Researcher: The surface our binder covers is mostly helical, with aromatic and aliphatic side chains, a few charges and an adjoining loop. It belongs to a WHG domain-containing protein from Sphaerotilaceae.

The target sequence: GEAATLRSAANAFFGFYRENPRDLDLGFYLFQGLQPRGLTPQLNEQLNARLRAALAPAQRALAQLGLGERDALAEVTALFAHTVGLLLLSHTGRIRMFHQESQGLFDRYLDALVERALGRTQGAAR

The starting 78-residue minibinder: MSLLYNKKLSKKSKKLLEKAMEVQFKKADKAWEEFIASGDPSEEASVTFRFKLLGLIHRFIEEFIEKRRREDEEEEEE

Modeller: All the structures and outcomes we discuss are computed, not measured. Residues are the binder's unless we call them the target's, and each round builds on the parent, the best design so far.

Researcher: Round one is M1Q+E18D+M21A. M1 makes no steady contact; in helix 2, E18 touches target T40 and M21 target L43. Does the variant outperform the starting design?

Modeller: Yes, it is predicted to, and becomes the parent. D18 hydrogen-bonds to target T40 and reaches target Q42, while A21 only grazes target L43. K14 and K52 gain contacts with target T40 and F16, respectively. The shorter side chains may let helix 2 settle closer.

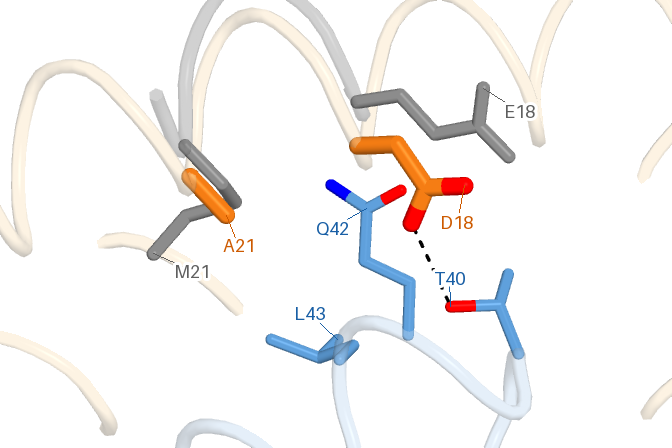
E18D+M21A beside target T40, Q42 and L43, with old side chains gray, new ones orange and target residues blue. The close-ups each come from a single predicted structure, whose polar contacts are dashed; the text follows the consensus of the predictions, so the two can differ.

Researcher: L17 rests against target L39 and L43, E44 in helix 3 meets target A12, and Y5 in helix 1 has no steady partner. What happens with Y5Q+L17N+E44K?

Modeller: Predicted binding gets much weaker. K44 still meets target A12, but N17 loses both leucines, probably because a polar amide suits that greasy patch poorly.

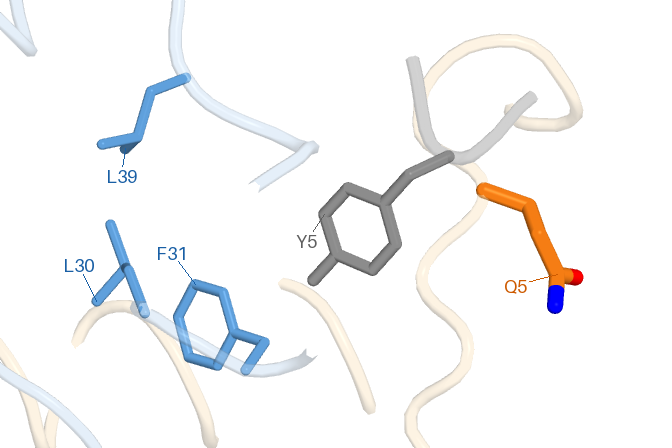
Y5Q with target L30, F31 and L39.

Researcher: F25 in helix 2 covers target L43, Q46, L47 and R50. In helix 3, L54 meets target L51, and I61 target L43 and L47. Is complex formation favoured by F25Y+L54A+I61V?

Modeller: Strongly disfavoured in the prediction, with no reliable placement of the binder. Trimming two hydrophobic side chains while adding a hydroxyl may spoil the packing.

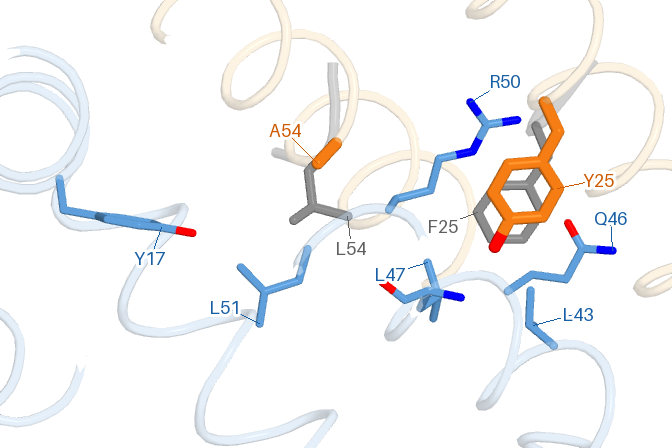
F25Y+L54A with target L43, L47, R50 and L51.

Researcher: K14 touches target T40, and E62 forms a salt bridge with target R22. Would you expect K14R+E62Q to destabilise the complex?

Modeller: No, predicted stability is about the same, so the parent stays. R14 keeps the contact and Q62 hydrogen-bonds to target R22, suggesting a neutral partner suffices.

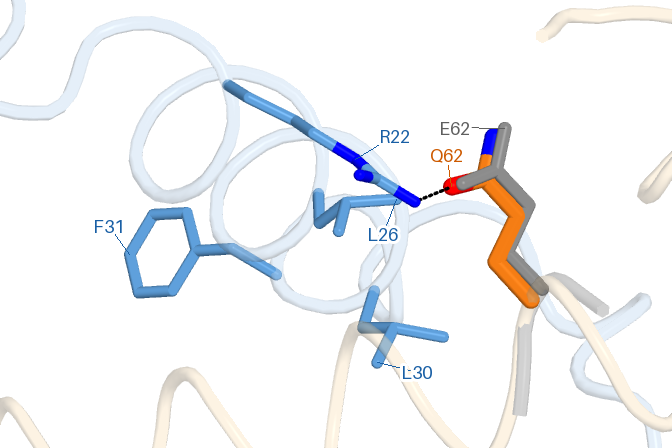
E62Q with target R22 and L26.

Researcher: Y5 lacks a steady partner and A21 grazes target L43. What is your estimate for Y5W+A21I?

Modeller: Binding weakens, by this prediction. W5 reaches target L30, P36 and L39, and I21 meets target L43. However, L17 loses that leucine and D18 its hydrogen bond, so the branched isoleucine may crowd its neighbours.

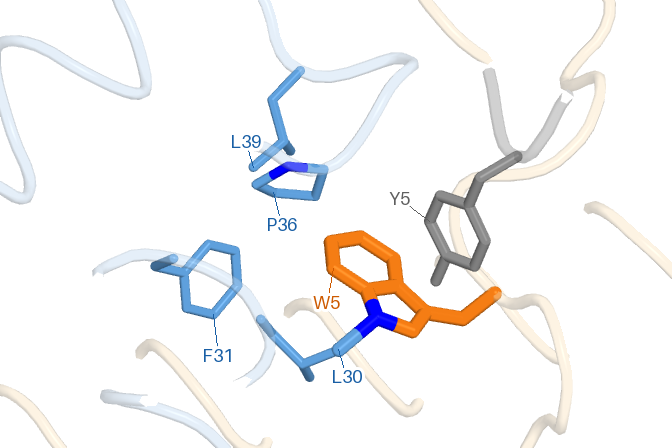
Y5W with target L30, P36 and L39.

Researcher: F51 in helix 3 nestles among target F13, F16, Y17, L51, A54, L55 and F80. L17 touches target L39 and L43, and R59 pairs with target D23. Does L17A+F51I+R59E weaken or strengthen the grip?

Modeller: It greatly weakens the predicted grip, leaving no trustworthy arrangement. Isoleucine may underfill the aromatic pocket, alanine offers less packing, and glutamate could repel target D23.

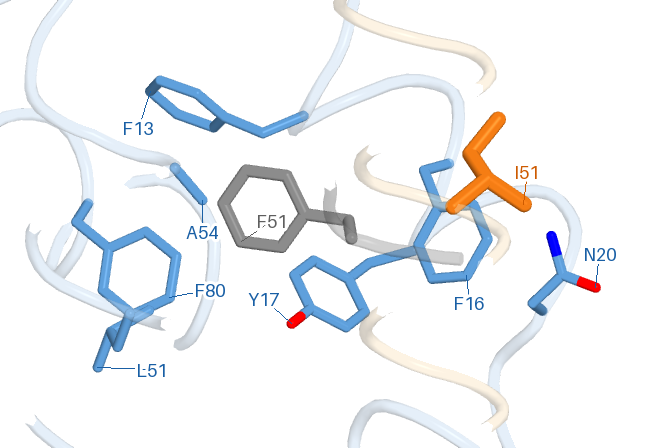
F51I with target F13, F16, Y17 and F80.

Researcher: E44 touches target A12, and I65, further along helix 3, target L39. Does E44V+I65L outperform the parent?

Modeller: No, they are predicted to perform alike. V44 meets target S8 instead and L65 only brushes target L39, so neither original contact seems essential.

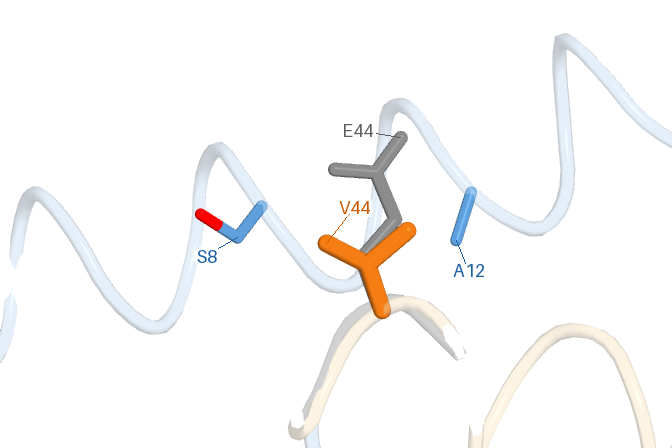
E44V with target S8 and A12.

Researcher: H58 lies against target L26, G27, F31 and L47, R59 pairs with target D23, and L17 meets target L39 and L43. What happens with L17F+H58R+R59W?

Modeller: Modelled binding drops sharply. F17 keeps both leucines, R58 retains only target L26 and G27, and W59 trades the salt bridge for a hydrogen bond. K14 and D18 lose target T40, suggesting the added bulk displaces helix 2.

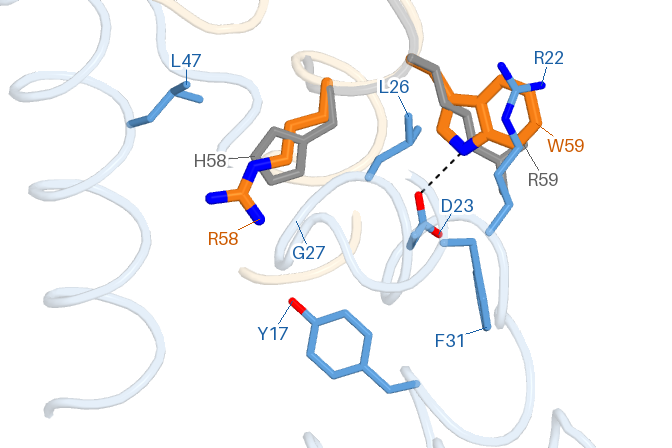
H58R+R59W with target R22, D23, L26 and G27.

Researcher: N6 in helix 1 skims target G38 and L39, and H58 has those same partners. Is complex formation favoured or disfavoured by N6F+H58S?

Modeller: Neither, as computed. F6 brushes target R37 and S58 keeps only target L26, so histidine's wider contacts appear dispensable.

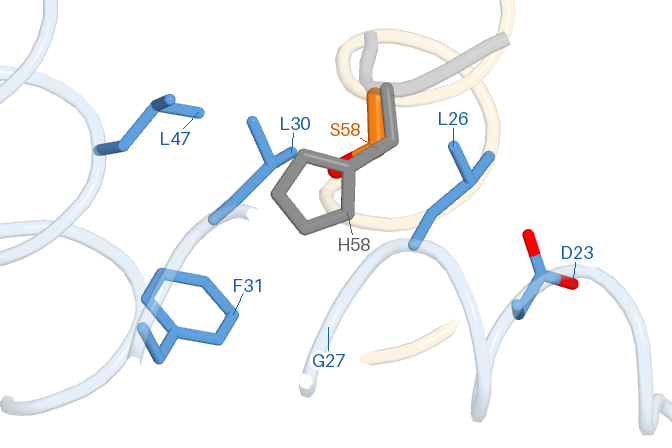
H58S with target L26, G27, F31 and L47.

Researcher: E43, early in helix 3, touches target T5, while R59 engages target D23 and L26. Would you expect E43V+R59K to destabilise the complex?

Modeller: No, it is predicted to be stabilised, and this becomes the parent. V43 spreads across target T5, S8 and A9, while K59 preserves the salt bridge and packing. Valine's fit against these small residues may explain the gain, though neither mutation is tested alone.

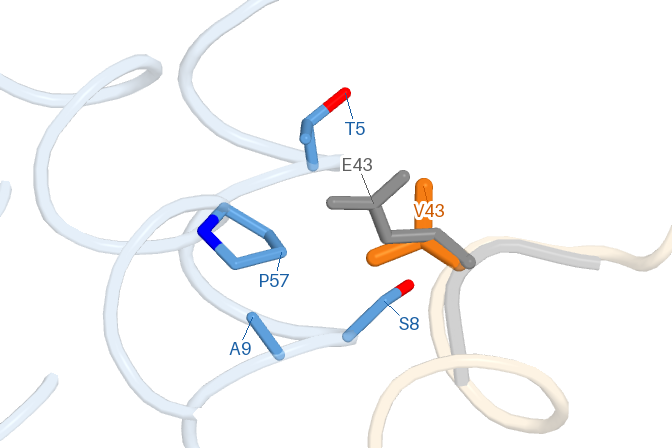
E43V with target T5, S8 and A9.

Researcher: E44 meets target A12, I61 target L43 and L47, and I65 now target G38. What is your estimate for E44A+I61R+I65T?

Modeller: Predicted binding weakens greatly, and the binder's position becomes uncertain. Placing arginine's charge against two leucines is a plausible cause.

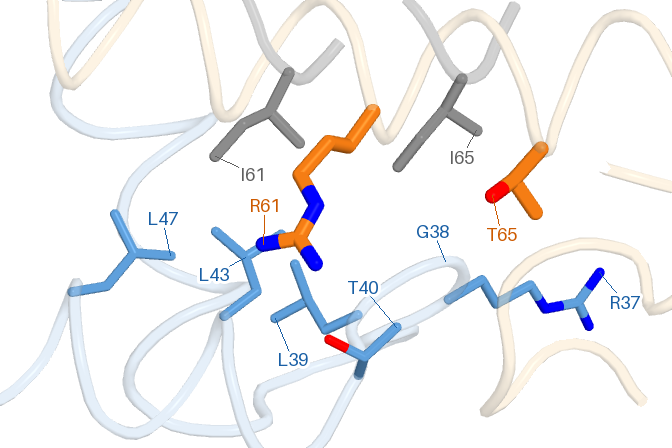
I61R+I65T with target G38, L43 and L47.

Researcher: L3, in a loop, has no steady contact, F25 covers target L43, Q46, L47 and R50, and K52 touches target F16. Does L3P+F25T+K52D weaken or strengthen the grip?

Modeller: It weakens the modelled grip severely. T25 holds only target R50, D52 scarcely reaches target F16, and the binder shifts, losing K59's salt bridge. Threonine probably cannot replace the ring's broad hydrophobic face.

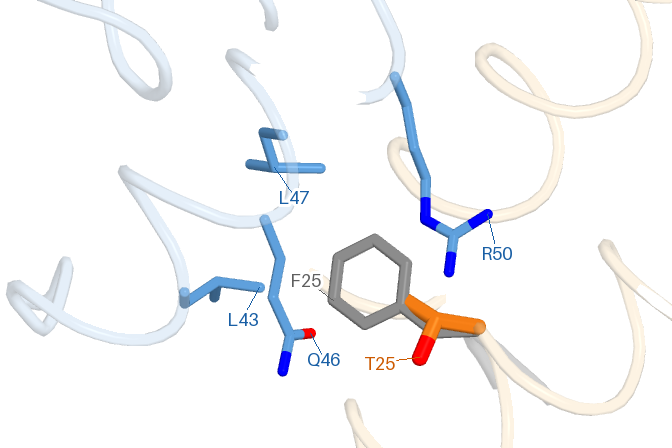
F25T with target L43, Q46, L47 and R50.

Researcher: In helix 1, Y5 now grazes target Y29, while L4 and N6 lack steady contacts. Does L4Y+Y5A+N6G outperform the parent?

Modeller: No, predicted binding is similar. Y4 brushes target L30, and A5 and G6 hold nothing, suggesting this stretch contributes little.

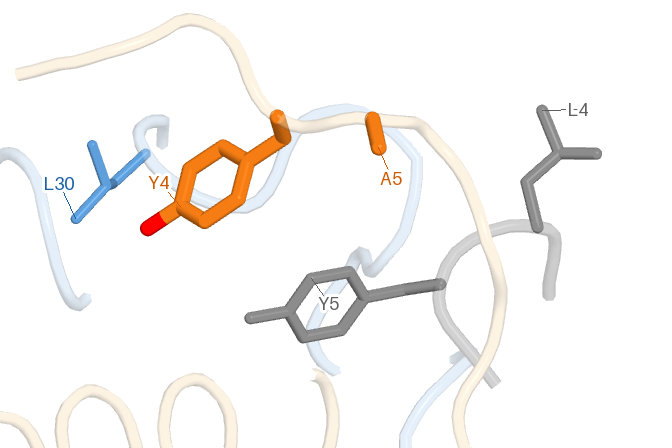
L4Y+Y5A with target L30.

Researcher: R50 touches target A54, F51 fills the aromatic pocket, and H58 meets target L26 and G27. What happens with R50L+F51Y+H58E?

Modeller: Predicted binding gets far weaker, with no dependable structure to explain why. The pocket may reject tyrosine's hydroxyl, or E58 may sit poorly against a nonpolar surface.

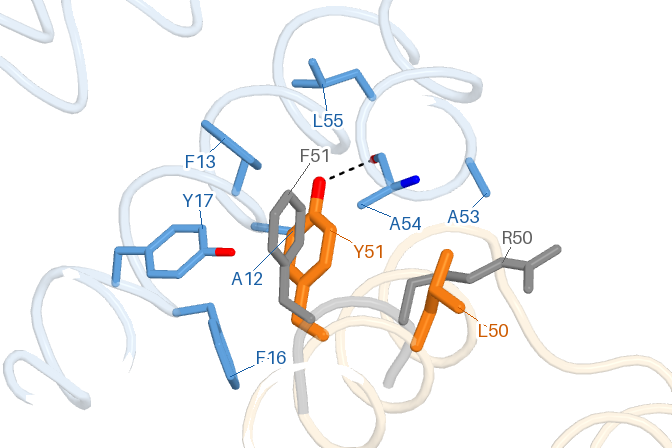
R50L+F51Y with target F13, F16, Y17 and A54.

Researcher: Take E44A+I61R, where the old residues touch target A12 and target L43 and L47, respectively. Is complex formation favoured?

Modeller: It is predicted to be strongly disfavoured, again without a reliable placement, so the loss does not require I65T. Since position 44 tolerates valine, I61R is the likelier cause.

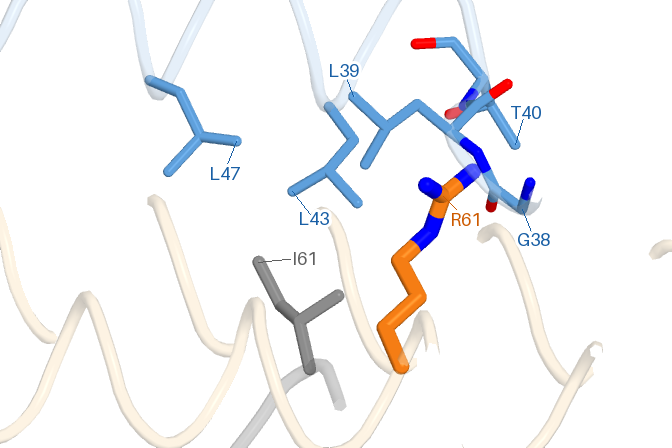
I61R with target L43 and L47.

Researcher: Y5 grazes target Y29, K8 sits near the similarly charged target R37, and E63 has no steady partner. Would you expect Y5W+K8R+E63S to destabilise the complex?

Modeller: No, computed stability is roughly unchanged, and none of the new residues makes steady contact. That points toward A21I in the earlier Y5W+A21I loss, although the parent and tryptophan's contacts differ.

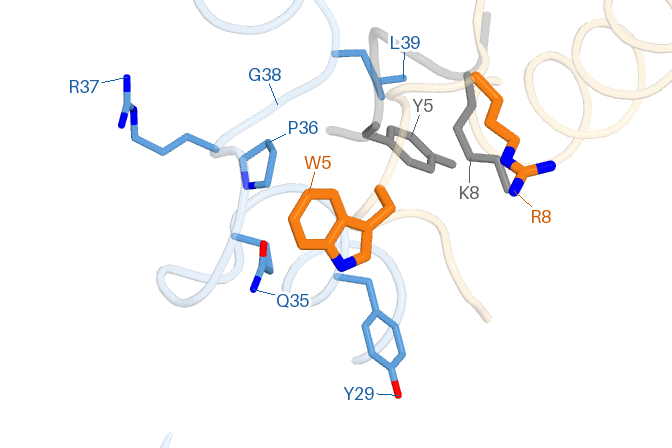
Y5W+K8R with target Y29 and R37.

Researcher: Y5 skims target Y29, I57 in helix 3 skims target L47, and F25 covers the patch around target L43 and L47. What is your estimate for Y5D+F25E+I57W?

Modeller: Binding weakens greatly, by this prediction. E25 keeps target Q46 and R50 but abandons both leucines. W57 reaches them and hydrogen-bonds to target Q46, yet L54's packing and K59's salt bridge disappear. Tryptophan apparently cannot make up for the missing phenylalanine.

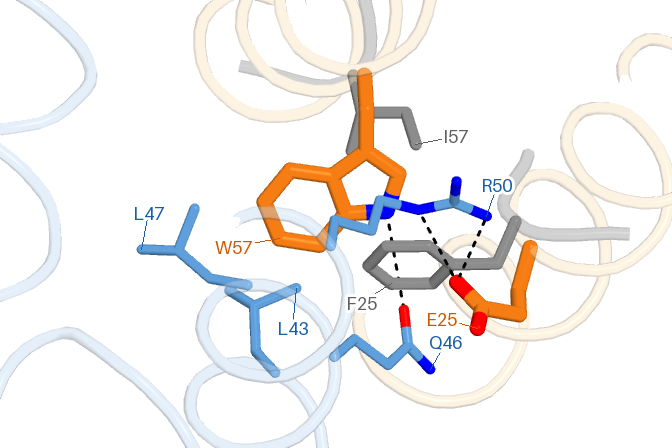
F25E+I57W with target L43, Q46, L47 and R50.

Researcher: Loop residue L9 touches target G38, I61 meets target L43 and L47, and E63 lacks a partner. Does L9Q+I61E+E63F weaken or strengthen the grip?

Modeller: The predicted grip is far weaker, and no convincing complex emerges. As with arginine, burying a charge at position 61 is probably costly.

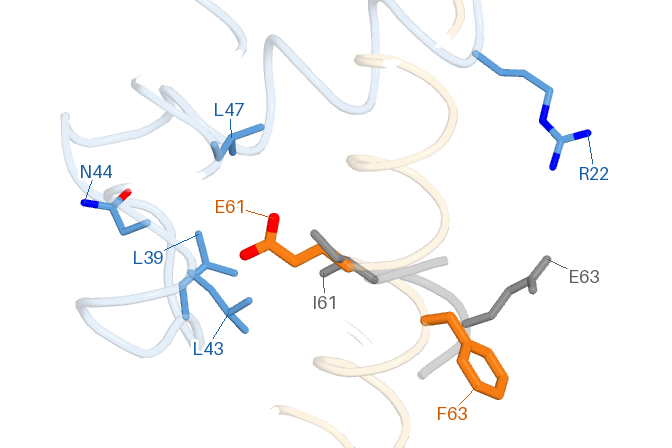
I61E+E63F with target R22, L43 and L47.

Researcher: Which design is best overall?

Modeller: The one carrying M1Q+E18D+M21A+E43V+R59K. It is predicted to bind far better than the start, with a confidently modelled interface.

Its sequence: QSLLYNKKLSKKSKKLLDKAAEVQFKKADKAWEEFIASGDPSVEASVTFRFKLLGLIHKFIEEFIEKRRREDEEEEEE

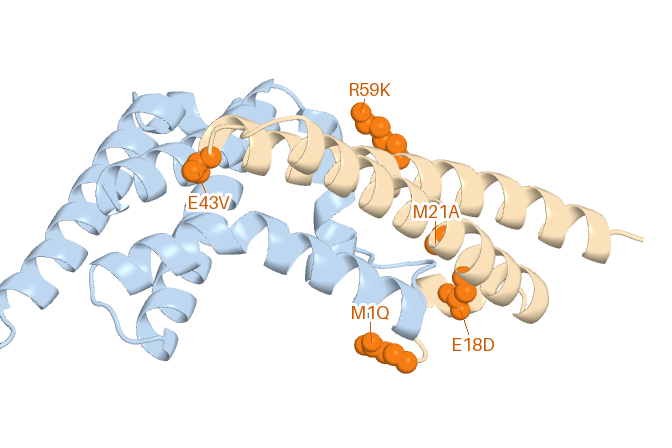
The final complex, with the target pale blue, the binder pale orange and the mutated side chains as orange spheres.

Researcher: What does this target want from a binder?

Modeller: The predictions favour a hydrophobic centre: F51 in the target's aromatic pocket, F25 and I61 over target L43 and L47, L17 against target L43, and L54 against target L51. Around it, they favour D18 hydrogen-bonding to target T40, a small residue at 21, valine at 43, and a positive charge at 59 facing target D23.

Helix 1 appears tolerant, as do positions 44, 58 and 62 for some substitutions. Because the mutations come in groups, individual roles remain inferences, but the predictions argue against shrinking the central residues, making them polar or charged, or adding bulk at 17, 58 and 59 together.